# Fitting a minibinder to a hydrophobic patch on serine acetyltransferase

A surface of leucine, valine and phenylalanine side chains offers few hydrogen bonds to steer a binder, so recognition depends heavily on shape. That is the problem at this mostly helical site on serine acetyltransferase from Coriobacteriia, where a few charged residues accompany the nonpolar ones. All structures and binding outcomes here are computed, and none has been tested in the lab.

Target sequence: MNECFKLYKAAHACTKGPKFVRPLAGVFRHLSQFLFACHIGSQAEIGDGCLFQHNGVGCVISEKAVIGKNCEFYQHVTVGTLRGGVPIIEDDVSIGANAVLLGNIVIHKGAKIGAGAVVLCDVPESATAVGVPARIIMTSEM

Starting binder: DHDDDYEVDVVIFMKDGRLFIIVTVYEKDEDGNLRVVAVAIIEIHEGKINIFIAYYDEEDDEFRFFFIFDN

The 71-residue binder meets the site with a set of β-strands. Each mutant is made from, and compared with, the best design so far.

## 1. I53F + Y55A

This mutant is expected to be a weaker binder and is dropped. On strand 4, I53 packs against the target's F28, whereas phenylalanine reaches target V21 and L24 instead. Y55 covers target P18, F20 and V21, but alanine keeps only F20. The neighboring I51 also loses contacts, so the pair seems to unsettle the strand's fit.

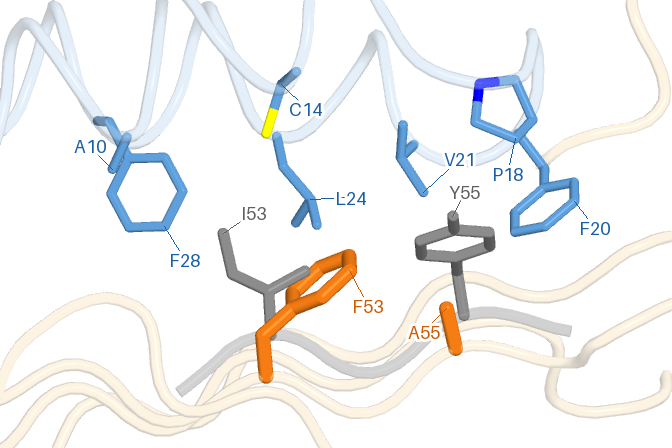
I53F + Y55A near target P18, F20, V21, L24 and F28, with old side chains in gray, new ones in orange and target residues in blue. Dashes in these pictures mark polar contacts in a single prediction; the text goes by what most predictions agree on, which may be fewer bonds.

## 2. V23A

V23A is expected to bind more strongly and becomes the best design so far. On strand 2, valine touches target L24 and V27, and alanine only V27. Elsewhere, binder Y6 gains target K19 and binder F66 gains target C14 and G17, though some other contacts go. A smaller side chain may let the sheet settle more comfortably.

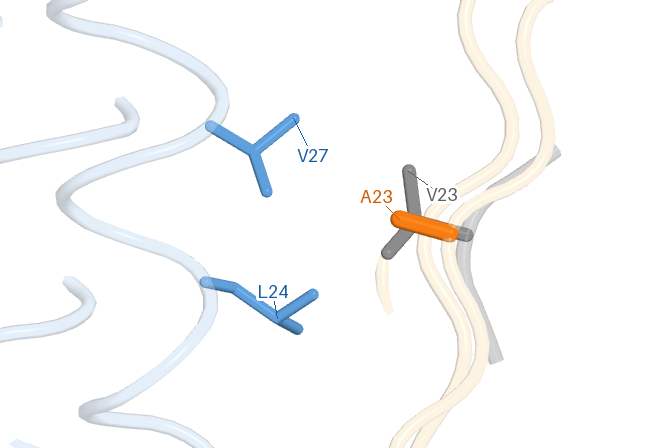
V23A beside target L24 and V27.

## 3. I68L

Predicted binding is about the same, so I68 stays. In this comparison neither isomer makes a lasting target contact from strand 5, which probably leaves the change in branching little to affect.

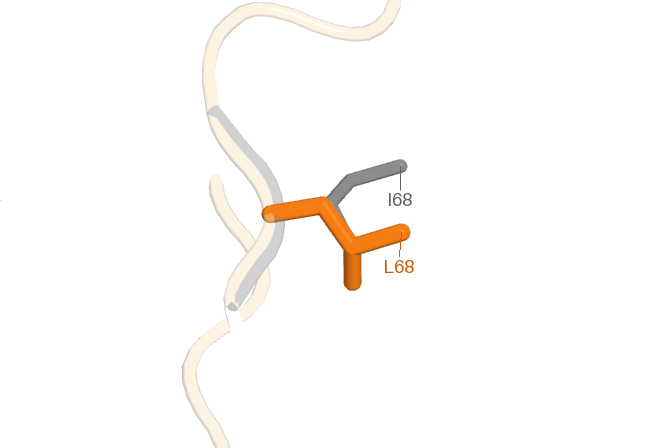
I68L, with no target residue close enough to be drawn.

## 4. V25T + I42V

A weaker binder is expected, and neither replacement is kept. On strand 2, V25 packs against target L24, while threonine shifts to target F20 and hydrogen-bonds to its backbone. On strand 3, V42 retains isoleucine's contacts with target F28 and L31. Binder A40 loses target L24 as well, so the new hydrogen bond may not repay the lost packing.

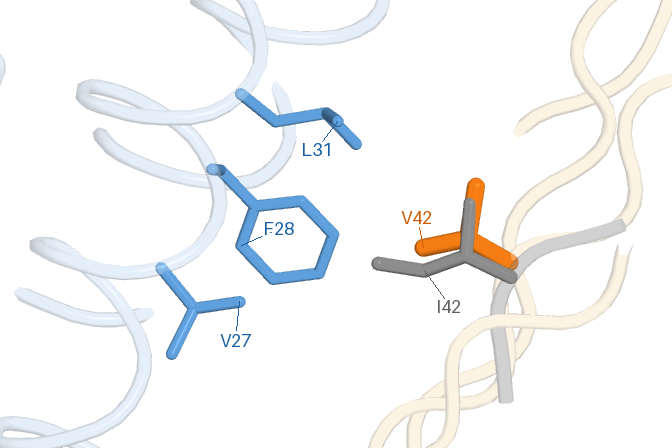
I42V near target V27, F28 and L31.

## 5. A23E

This one is expected to be a far weaker binder, so A23 remains. Glutamate adds target L24 to alanine's contact with V27, but binder A40 loses target L24 and F28. The likely trouble is a long, charged side chain among hydrocarbons that cannot replace its water shell.

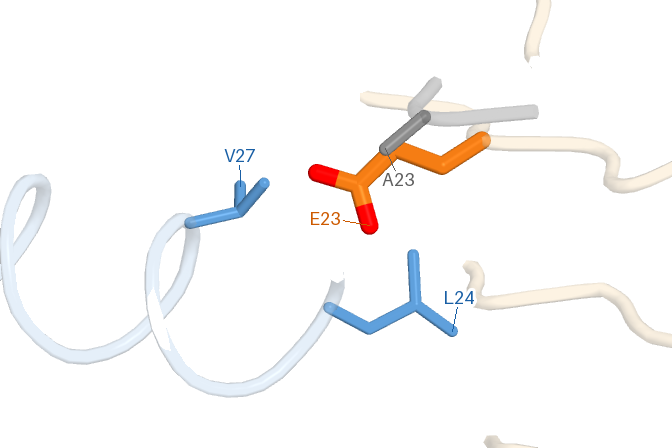
A23E beside target L24 and V27.

## 6. A38V + A40G

The pair is expected to weaken binding and is discarded. On strand 3, A38 only grazes target F20, V21 and L24, and valine packs against them properly. A40 rests on target L24 and F28, but glycine hardly reaches L24. Crowding at 38, a gap at 40 or glycine's poor fit to β-strands could each contribute.

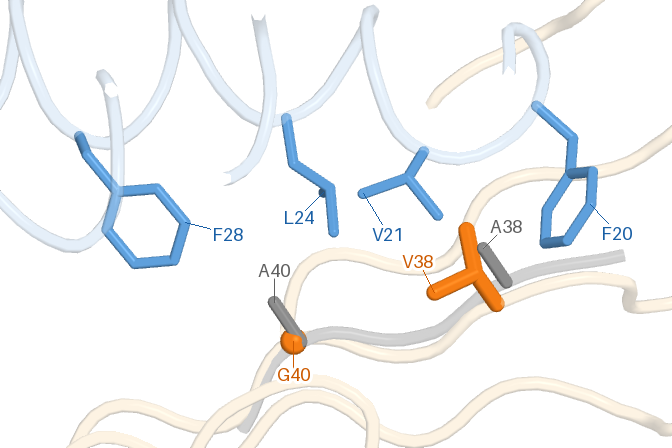
A38V + A40G near target F20, V21, L24 and F28.

## 7. I53L + Y55V

Here the expectation is a weaker binder, and both replacements are set aside. Leucine gives up I53's contact with target F28 and merely brushes target C14 and L24. Valine at 55 still touches target F20 and V21, though with less surface to offer than tyrosine. As in mutant 1, losing F28 and shrinking residue 55 come together, so their effects cannot be separated.

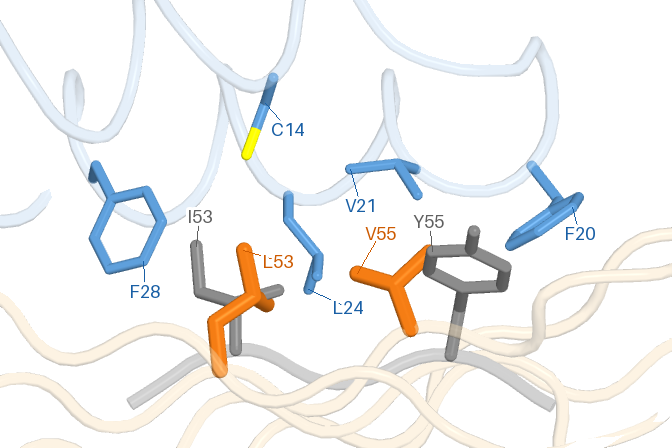
I53L + Y55V near target C14, F20, V21, L24 and F28.

## 8. A38W

A38W is expected to be a much weaker binder and is not kept. Alanine lies just within reach of target F20, V21 and L24, while the tryptophan mutant cannot be placed reliably on the target. There is probably no room for an indole ring.

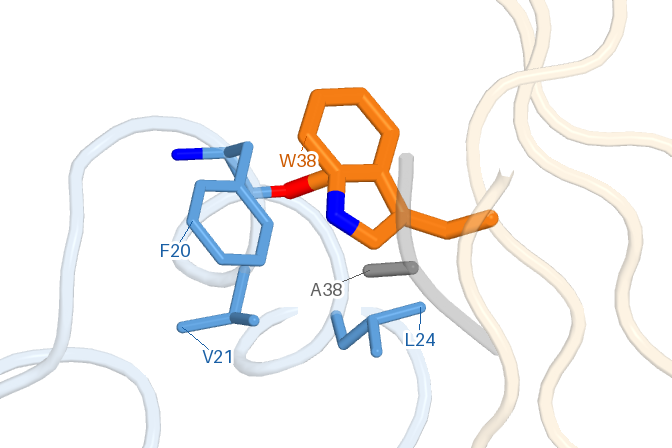
A38W near target F20, V21 and L24.

## 9. F67H

Expected binding hardly changes, and F67 is retained. In this comparison the strand 5 phenylalanine packs against target K9, A10 and A13, while histidine makes no persistent contact. Gains by binder I51 at target K6 and L7 might compensate, but the contacts do not clearly explain the tolerance.

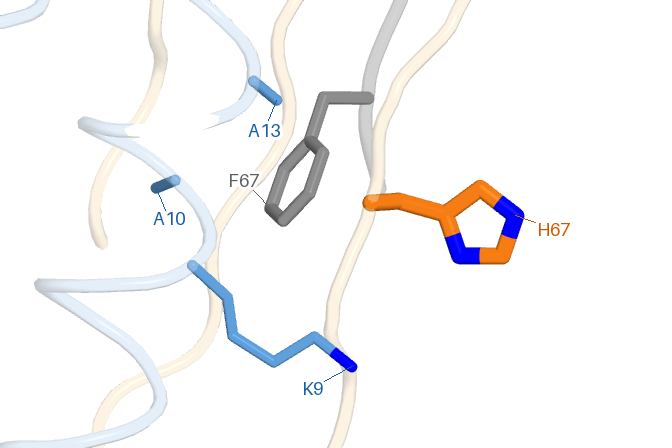
F67H near target K9, A10 and A13.

## 10. I49G

A far weaker binder is expected from I49G, so isoleucine stays. On strand 4, I49 packs against target E3, L7 and F36 and makes a backbone hydrogen bond to E3. Glycine hydrogen-bonds to both target E3 and K6 but loses that packing. Backbone bonding apparently cannot stand in for the hydrophobic side chain, and glycine may also loosen the strand.

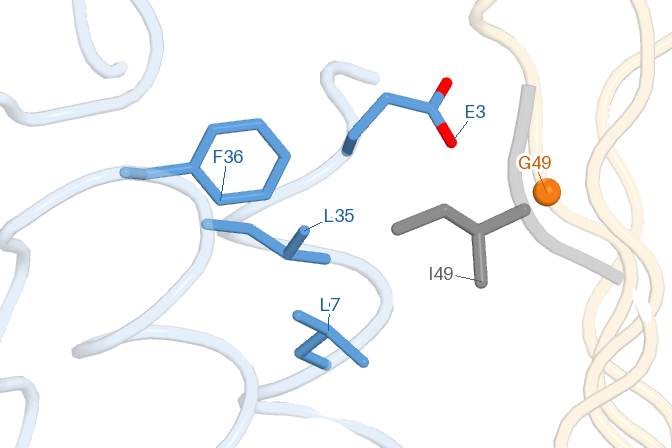
I49G near target E3, L7, L35 and F36.

## 11. I42V

Alone, I42V is expected to bind about equally well and is not adopted. Valine is one carbon shorter but still reaches target F28 and L31. This points to V25T as the likelier cause of mutant 4's decline, perhaps because it brings a hydroxyl to a nonpolar surface.

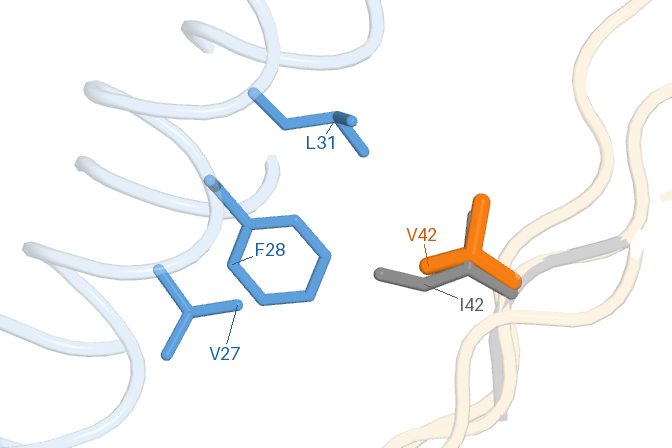
I42V near target V27, F28 and L31.

## 12. H2Y + A38P

This mutant is expected to be a weaker binder and goes no further. Loop position 2 has no stable target contact with either side chain. Proline turns A38's light touch into packing on target F20 and V21, but lacks the backbone NH that strands use to pair. That makes A38P the more plausible cause, although it is not tested alone.

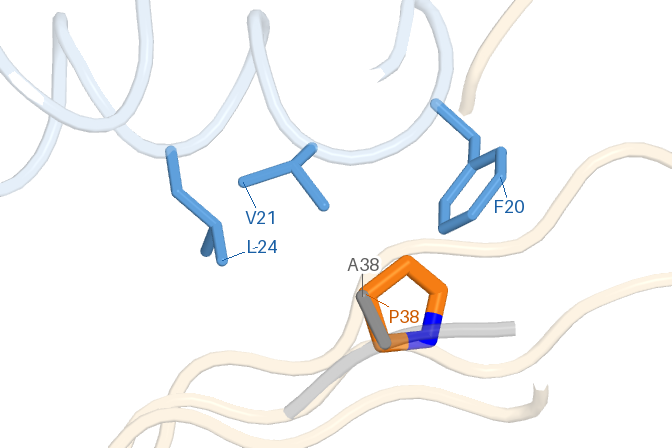
A38P near target F20, V21 and L24.

## 13. V37R

V37R is expected to be a stronger binder and is now the best design so far. Both valine and arginine pack against target F20 from strand 3, and binder V25 gains target P23. Arginine can lay its long chain or flat guanidinium group against an aromatic ring while remaining partly solvated, which may explain the benefit.

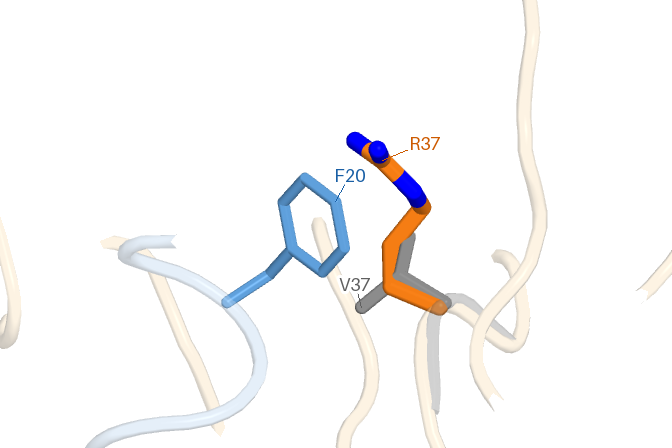
V37R beside target F20.

## 14. Y26K + Y55W

Together these are expected to give a stronger binder, and both are carried forward. Position 26 on strand 2 has no sustained target contact before or after. Tryptophan covers target P18, F20 and V21 as tyrosine does, but with a broader ring, and binder I51 gains target K6 and L7. Y55W is the likelier contributor, though Y26K could act indirectly.

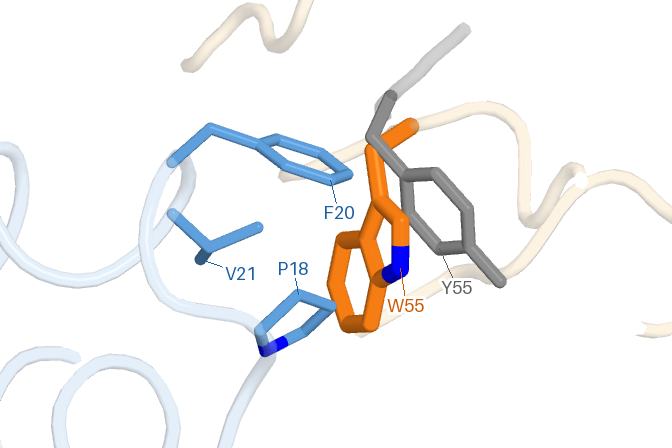
Y55W beside target P18, F20 and V21.

## 15. A40F + K48N

The result is expected to be a far weaker binder, and the pair is abandoned. Beforehand, A40 sits against target L24 and F28, and K48 on strand 4 only skims target E3. Afterward, no dependable bound arrangement emerges. A phenyl ring in a space that suits alanine probably clashes, but K48N cannot be excluded.

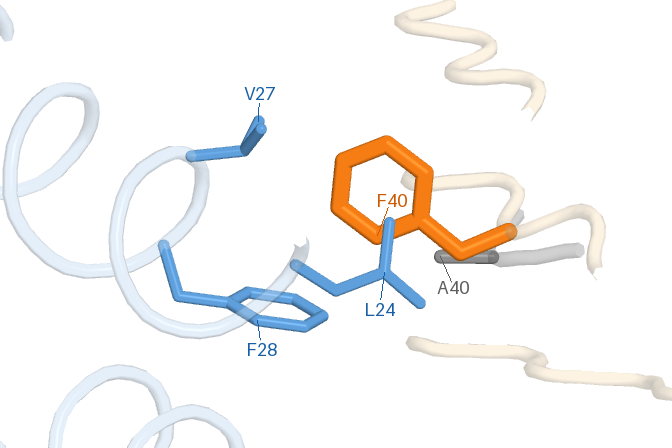
A40F near target L24, V27 and F28.

## 16. F66A

F66A is expected to bind more weakly, so phenylalanine stays. From strand 5, F66 packs against target K9, A10 and A13, and alanine holds no regular contact. The target's small alanines probably leave a shallow surface that takes a large side chain to reach.

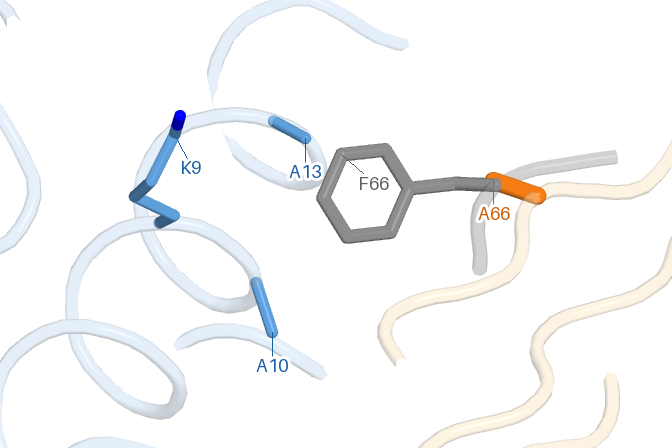
F66A near target K9, A10 and A13.

## What this target wants from a binder

The best design overall is mutant 14, carrying V23A + Y26K + V37R + Y55W. It is expected to be a far stronger binder than the starting design, and its interface is predicted with confidence.

Final binder: DHDDDYEVDVVIFMKDGRLFIIATVKEKDEDGNLRVRAVAIIEIHEGKINIFIAWYDEEDDEFRFFFIFDN

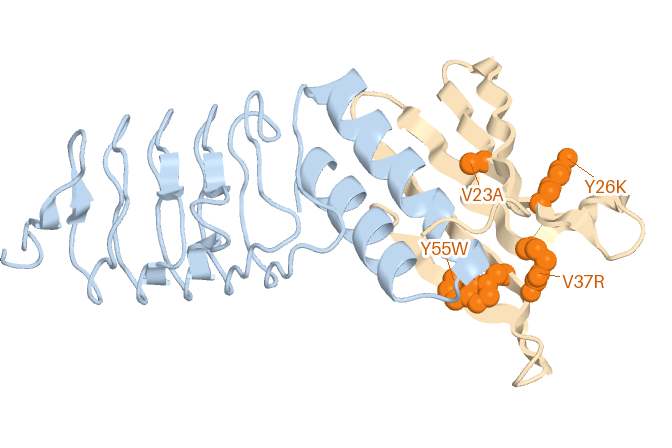
The final complex, with the target in pale blue, the binder in pale orange and side chains that differ from the start as orange spheres.

The predictions favor small binder side chains opposite target L24, V27 and F28. Alanine does best of the residues tried at 23, and every mutant that replaces A38 or A40 fares worse, although only A38W is tested alone.

Around these they favor substantial nonpolar side chains: binder I49 against target L7 and F36, I51 against target L7, A10 and F28, I53 against target F28, and F66 against target K9, A10 and A13. Binder V25 suits target L24, and either isoleucine or valine at 42 serves target F28 and L31. Near target F20, the favored binder residues are arginine at 37 and, on evidence from paired replacements, a large aromatic at 55.

Polar contacts add to this packing, with backbone hydrogen bonds from binder I49 to target E3 and K6 and a salt bridge from binder D70 to target K6. D70 also lies near the like-charged target E3, a possible cost that remains untested.

The predictions argue against glutamate at binder position 23, bulk at 38 and probably 40, and stripping the side chain from 49 or 66. Threonine at 25 and glycine or proline within the contacting strands also look unfavorable.